# Mutating a nanobody against the penicillinase repressor

The patch of penicillinase repressor that this nanobody covered was part helix and part strand. The helical side offered glutamines, leucines and a lysine. The strands displayed a tyrosine, a valine and two isoleucines, along with a positively charged arginine.

The target sequence: MSYAKLTKRESEIMEILWDNNNAMSANDIMISSNNISLATIQQSLQKLLKMNYVYVSGIGKNKKAITRLYRPSISEADYISSFITQSTSLKIASNFIEQTEDDEILEELSKLIEKKRKSKLKG

The starting nanobody, 123 residues long: QVQLQESGGGLVQAGGSLRLSCTTSGRLSSNYELSWFRQAPGEEREFVGAINLISGSAYYADSVKGRFTISRDNAKNTFYLQMNSLKTEDTAVYYCAAGPITPGVDRSDYAYWGQGTQVTVSS

A model of the two together, with the target as the first chain:
Amino acid sequence: MSYAKLTKRESEIMEILWDNNNAMSANDIMISSNNISLATIQQSLQKLLKMNYVYVSGIGKNKKAITRLYRPSISEADYISSFITQSTSLKIASNFIEQTEDDEILEELSKLIEKKRKSKLKG
Amino acid sequence: QVQLQESGGGLVQAGGSLRLSCTTSGRLSSNYELSWFRQAPGEEREFVGAINLISGSAYYADSVKGRFTISRDNAKNTFYLQMNSLKTEDTAVYYCAAGPITPGVDRSDYAYWGQGTQVTVSS
């Protein structure tokens, strides 16, 4: 999947959304930002919606007005991976495996590898 | 110029179901959102739900979540509001509306509106 490169402002907004497990309003994003105005966030959200990098997942709890809540449509891993080569991706994965001390992470990676190998044998 | 026309309203007993249709005069731009609103006599117009035309995802007001579903048939330029487990408080004129998403304070500023269709839920 090929992605268009984000501007600095768009990247800041996407990073806030990727770091948060919950849907966020434009105001929530502004509060989490480093002094980005609400107007700038709203303008960037309009562009990100058109690109389908974010989507509206719900509304806030205001009885008289809709406050849209946004979530990312694309994952950070997919976005970043689209700009790097397969050999660089392997090097990043190798560094992560070598540096991690967490056996649960290693077991999860092993499960992912086995699942992928199984799907290739079926195809 | 886009024209919207609702149909499928009527009288139904509580606990019943109805499906409303919103037919558009042409294919909507992909950056549009199609929304349903309702208005009971003497009350302000209330958001019901919306579907985003890029992502295909839908979201709903809390009062109807789990009971109402929005879908589309692109071949017929038609959107549907499936209303299940209807309650007397769902009695209202239902409107469809469409326009680009404009993130901001006023989230009800759709460019195009239908004429409305009456839904009456009797106990």

Numbering runs sequentially along each chain, with no antibody scheme. All structures and effects on binding here were computed, not measured.

In the starting model, the binder's CDR2 loop lay across the target's strands, with binder Y59 against target V56 through I59. In CDR3, binder P103 leaned on the helix. Target R68 made a salt bridge with binder E33 and a hydrogen bond with binder Y110. Each step below made a single mutation in the running best.

## Step 1: P103->M

With the starting design as the baseline, P103->M sharply lowered predicted affinity. The proline had rested against target Q42, L45 and Q46, whereas the methionine variant could not be placed reliably. Proline restricts the backbone, so a flexible replacement may have let CDR3 lose its shape.

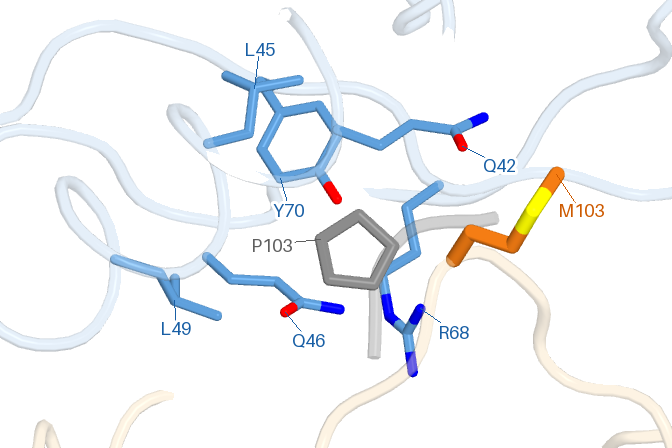
P103->M near target Q42, L45 and Q46, with the old side chain in gray, the new one in orange and target residues in blue. Throughout, dashed lines are the polar contacts of just the one model drawn; the text follows the consensus of the predictions, so the two can differ.

## Step 2: Y59->W

The Y59->W variant was one to drop, predicted to bind far worse. Tyrosine had covered target V56, S57, G58 and I59, and tryptophan yielded no trustworthy arrangement of the complex. Its larger double ring may not have fitted against that stretch of strand.

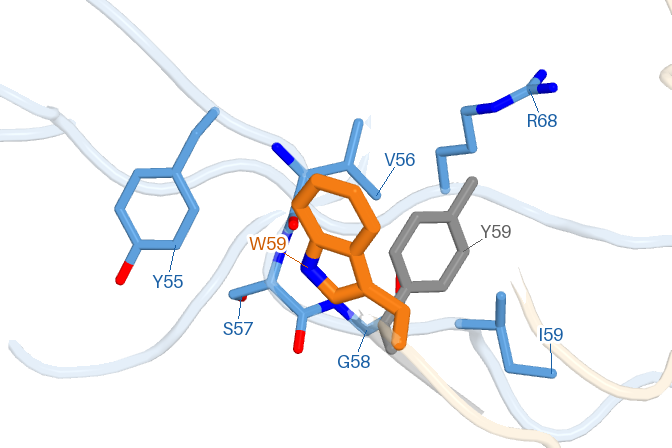
Y59->W, with the variant laid onto the earlier design's pose beside target V56, S57, G58 and I59.

## Step 3: S108->G

I'd call S108->G neutral for predicted binding. This CDR3 position only grazed target I66 with either residue, so removing the side chain probably cost little. A hydrogen bond appeared between the backbone of binder I101 and target Q46, but brought no overall gain, and serine stayed.

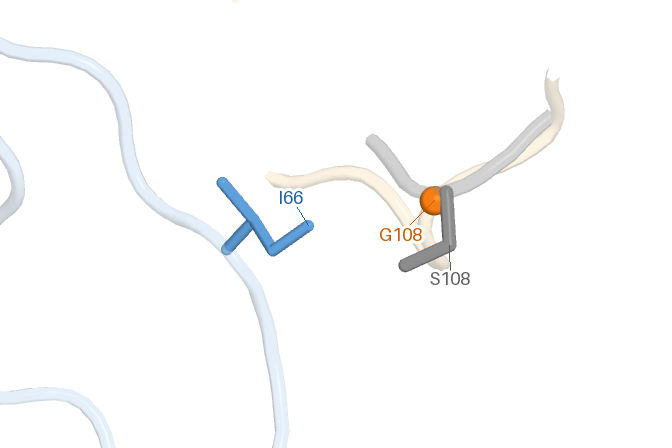
S108->G beside target I66.

## Step 4: S55->T

With S55->T in place, modelled binding was weaker than for the running best. The CDR2 serine had only brushed target N52 and Y55. Threonine, with its extra methyl group, settled against N52, while binder I54 lost its own contact there. That may have been a poor trade, even with a new contact between binder D106 and target A65.

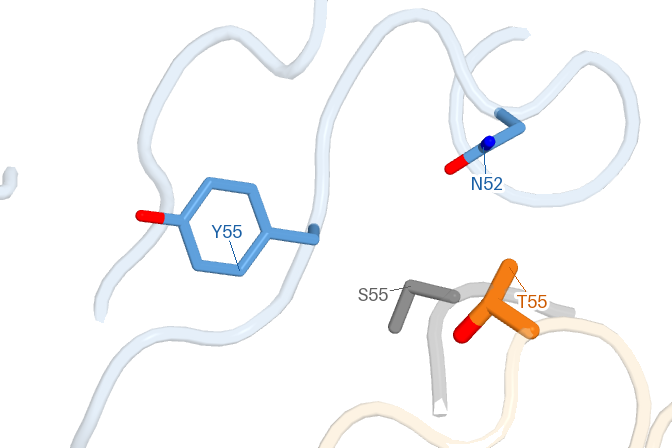
S55->T beside target N52 and Y55.

## Step 5: S55->R

Relative to the running best, S55->R lowered predicted affinity. Arginine reached further than serine, lying against target Y55 and S73 and hydrogen bonding to the latter, while binder P103 picked up target L49. These gains did not explain the decline. Since both larger residues fared worse, the position may simply have suited a small one.

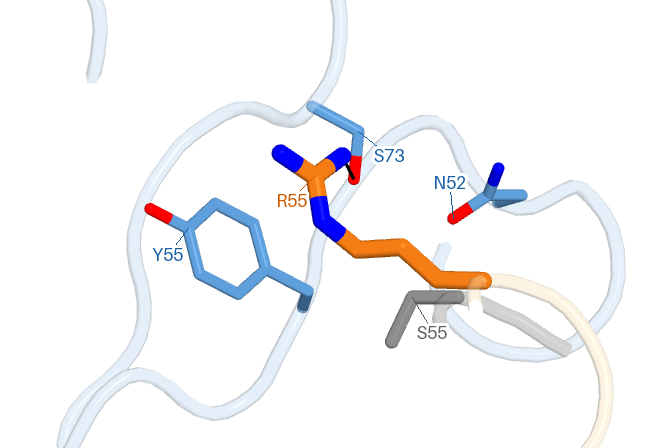
S55->R with target N52, Y55 and S73.

## Step 6: R107->E

The R107->E variant was a keeper, predicted to bind better, and became the running best. The CDR3 arginine had pressed against target I66 and R68, putting two positive charges close together. Glutamate made no lasting contact with the target, so the likely benefit was relief from that repulsion.

The binder also shifted. Its I101 backbone gained hydrogen bonds to target Q42 and Q46, and its T102 gained one to target R68. In exchange, binder F47 left target I66, and binder P103 left target L45 and Q46.

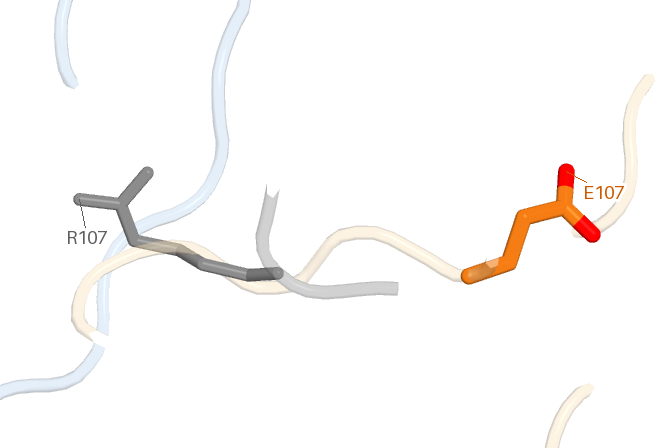
R107->E, with the old binder laid onto the new pose and no target residue near enough to draw.

## Step 7: P103->Y

I'd call P103->Y a heavy loser for predicted binding. In the shifted pose, proline sat against target A26 and Q42 and shared a backbone-to-backbone hydrogen bond with target R68. The tyrosine variant had no dependable placement, perhaps because it both added a bulky ring and removed proline's restraint on the loop.

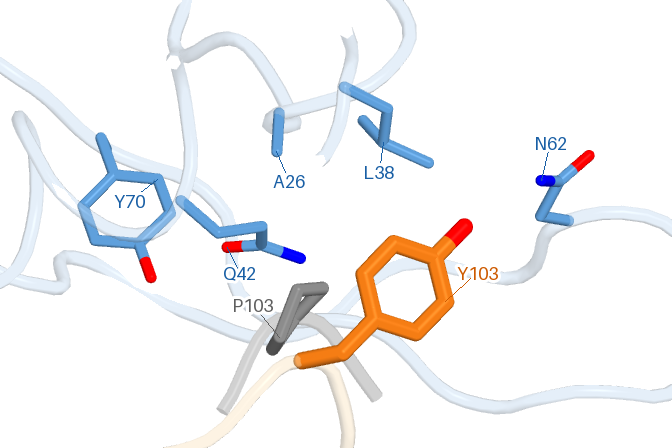
P103->Y among target A26, L38, Q42 and Y70.

## Step 8: P103->M on the E107 background

With P103->M in place, computed binding was far weaker than for the running best. Methionine retained a backbone hydrogen bond to target R68 but gave up proline's contacts with target A26 and Q42.

Elsewhere, the backbone of binder I101 traded its bonds to target Q42 and Q46 for one to R68, and binder Y59 lost target S57. New contacts, binder F47 with target I66 and binder T102 with target Q46, apparently did not make up for the rearrangement.

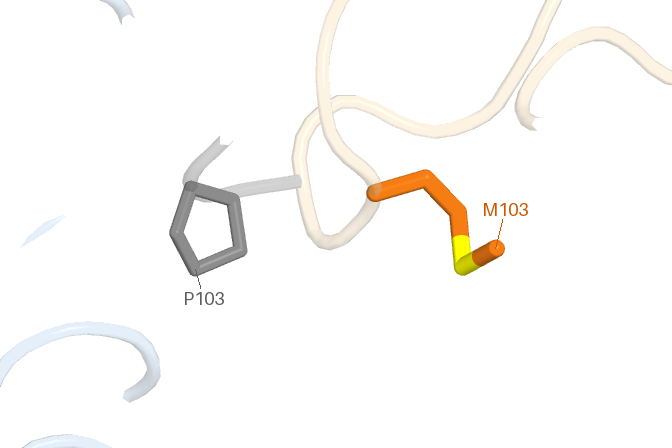
P103->M, with the old binder laid onto the new pose and no target residue within drawing range.

## Step 9: P103->D

Against the running best, P103->D greatly reduced expected affinity. No convincing pose emerged, so the cause was uncertain. Aspartate would have loosened the backbone and put a charge where proline's nonpolar ring had met target A26 and Q42, and shielding a charge from water is costly.

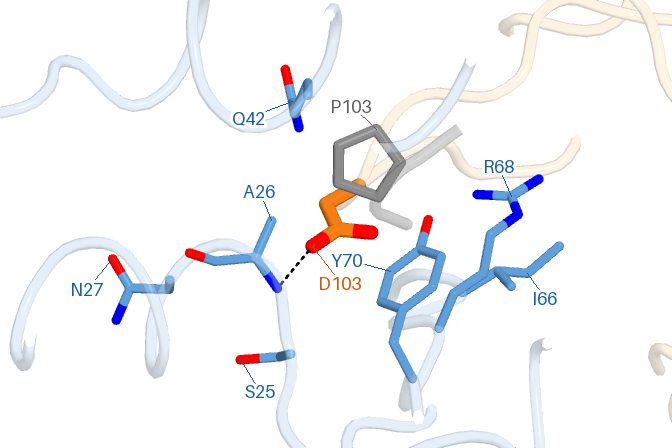
P103->D near target A26, Q42 and R68.

## Step 10: G104->T

The G104->T variant earned its place as the new running best, with better predicted binding. Both residues made a backbone hydrogen bond to target R68, so the contacts did not account for the gain. Glycine is very flexible, and the branched threonine may have helped hold CDR3 in its bound shape. The design now carried E107 and T104.

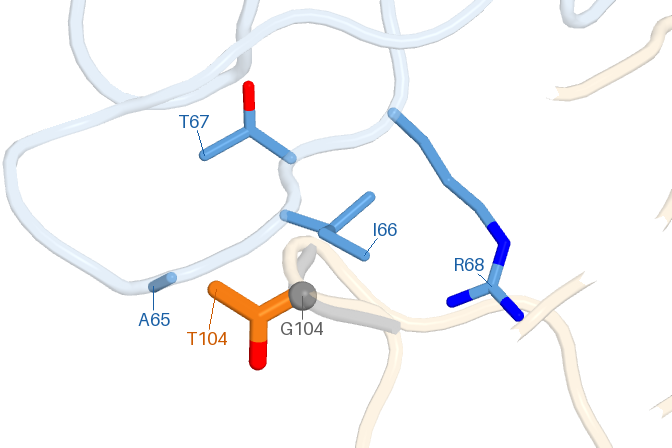
G104->T alongside target A65, I66, T67 and R68.

## Step 11: P103->M on the E107 and T104 background

Here I'd call P103->M neutral for modelled binding. Methionine preserved the contacts with target A26 and Q42 and the backbone pairing with R68, and it also reached target L38. Binder I101 lost its backbone bond to target Q42. With no net gain, proline stayed.

This variant differed from that of step 8 only at binder position 104. Threonine there plausibly steadied the loop enough to make proline's rigidity less necessary.

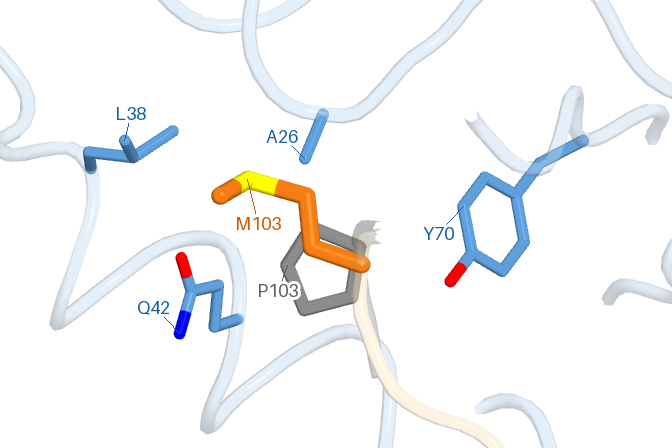
P103->M among target A26, L38, Q42 and Y70.

## Step 12: Y59->F

With Y59->F in place, predicted binding was much weaker than for the running best. Phenylalanine lacks only tyrosine's hydroxyl. The ring still covered target V56, G58 and I59, but the contact with target S57 and the hydrogen bond to target R68 disappeared.

Binder I54 also lost target N52, and binder I101 and T102 lost hydrogen bonds to target Q42 and R68, respectively. Meanwhile, binder E44 formed a salt bridge with target K64, and binder I101 came to rest on R68. The hydroxyl seemed to help anchor the wider pose, and tryptophan had lacked it too.

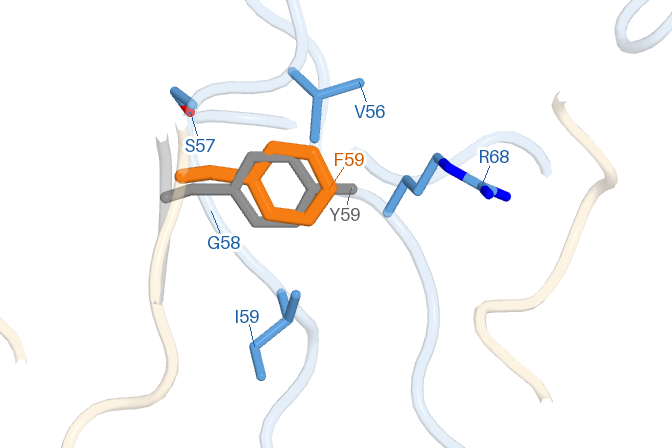
Y59->F against target V56, S57, G58, I59 and R68.

## Step 13: V105->I

Compared with the running best, V105->I kept predicted affinity at baseline. Both CDR3 residues paired their backbone with target I66 and nestled against target I66 and R68. Isoleucine is branched and nonpolar like valine, and its extra carbon apparently added nothing useful. Valine stayed.

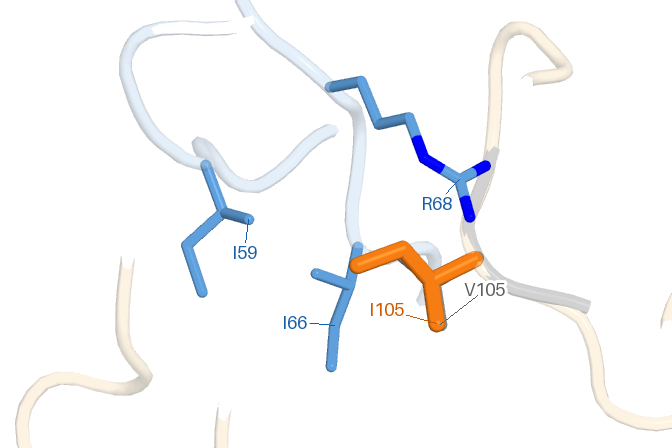
V105->I beside target I59, I66 and R68.

## Step 14: V105->E

The V105->E variant was discarded, with far worse computed binding. Valine's fit against target I66 and R68 gave way to a complex that could not be modelled with confidence. Although glutamate might seem a natural partner for arginine, this position probably needed a nonpolar group against the target's I66 and the carbon stalk of its R68.

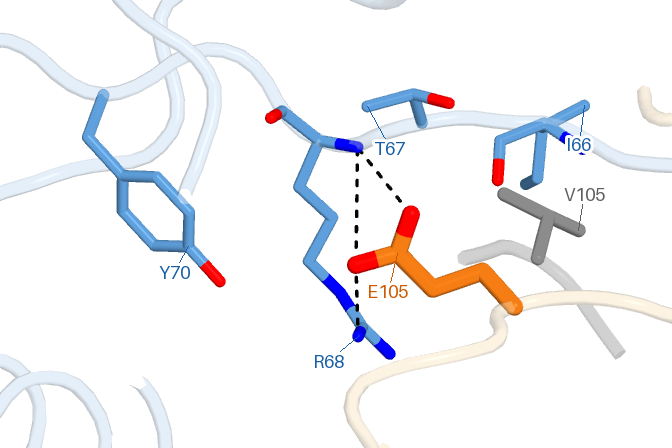
V105->E near target I66, T67, R68 and Y70.

## Step 15: N31->T

I'd call N31->T a draw for predicted binding. Asparagine and threonine both leaned on target K50 from CDR1, suggesting that either modest polar side chain could serve. Asparagine was retained.

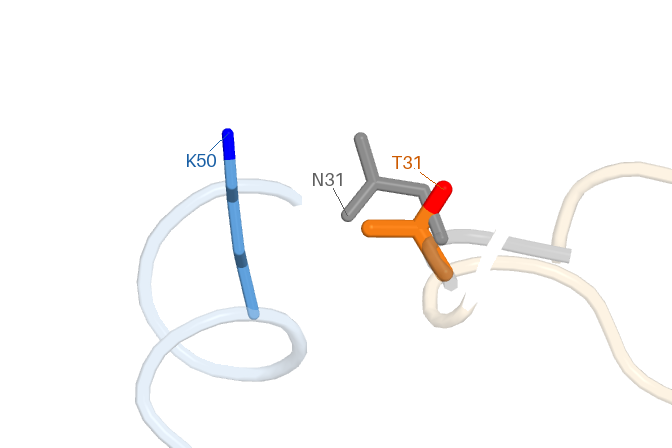
N31->T beside target K50.

## Step 16: T104->Q

With T104->Q in place, expected binding was about the same as for the running best, so threonine stayed. The backbone hydrogen bond to target R68 persisted. Because glutamine lacks threonine's branch near the backbone, the earlier gain probably owed more to replacing glycine than to threonine's particular shape.

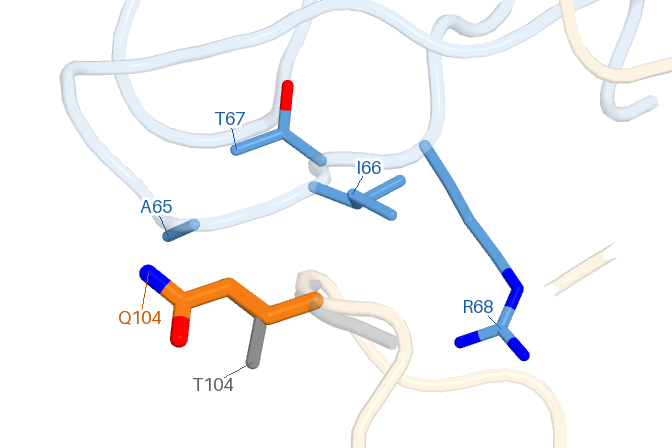
T104->Q alongside target A65, I66, T67 and R68.

## The final design

The best design overall carried R107->E and G104->T. It was predicted to bind far better than the start, though confidence in its modelled interface was only moderate.

The final sequence: QVQLQESGGGLVQAGGSLRLSCTTSGRLSSNYELSWFRQAPGEEREFVGAINLISGSAYYADSVKGRFTISRDNAKNTFYLQMNSLKTEDTAVYYCAAGPITPTVDESDYAYWGQGTQVTVSS

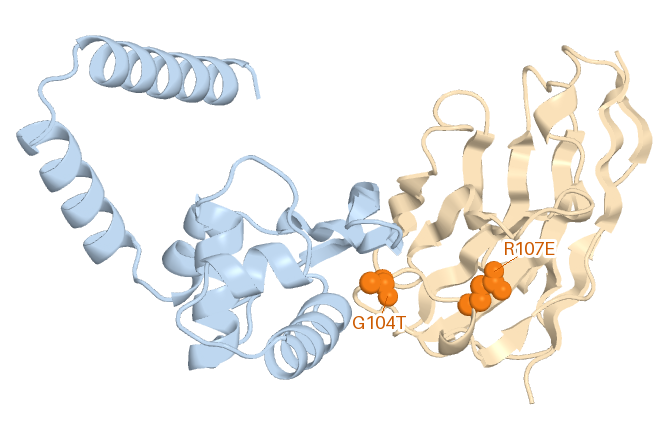
The whole final complex, with the target in pale blue, the binder in pale orange and the side chains from G104->T and R107->E as orange spheres.

## What this target wants from a binder

The predictions favored a binder organized around target R68, which received a salt bridge from binder E33 and hydrogen bonds from binder Y59, Y110 and residues 102 to 104. Tyrosine at binder 59 supplied both a ring to cover the target's strand and a hydroxyl to reach R68. Binder F47, I54 and I101 added nonpolar contacts, though none was mutated.

In CDR3, the models preferred threonine or glutamine over glycine at 104, a branched nonpolar residue at 105, and glutamate over arginine at 107. Proline was the safest choice at 103, with methionine matching it only once T104 was present.

The predictions argued against a positive charge beside target R68, tryptophan or phenylalanine at binder 59, tyrosine or aspartate at 103, and larger side chains at 55. They also disfavored glutamate at 105, so a nearby arginine was not reason enough to put a negative charge on a nonpolar contact.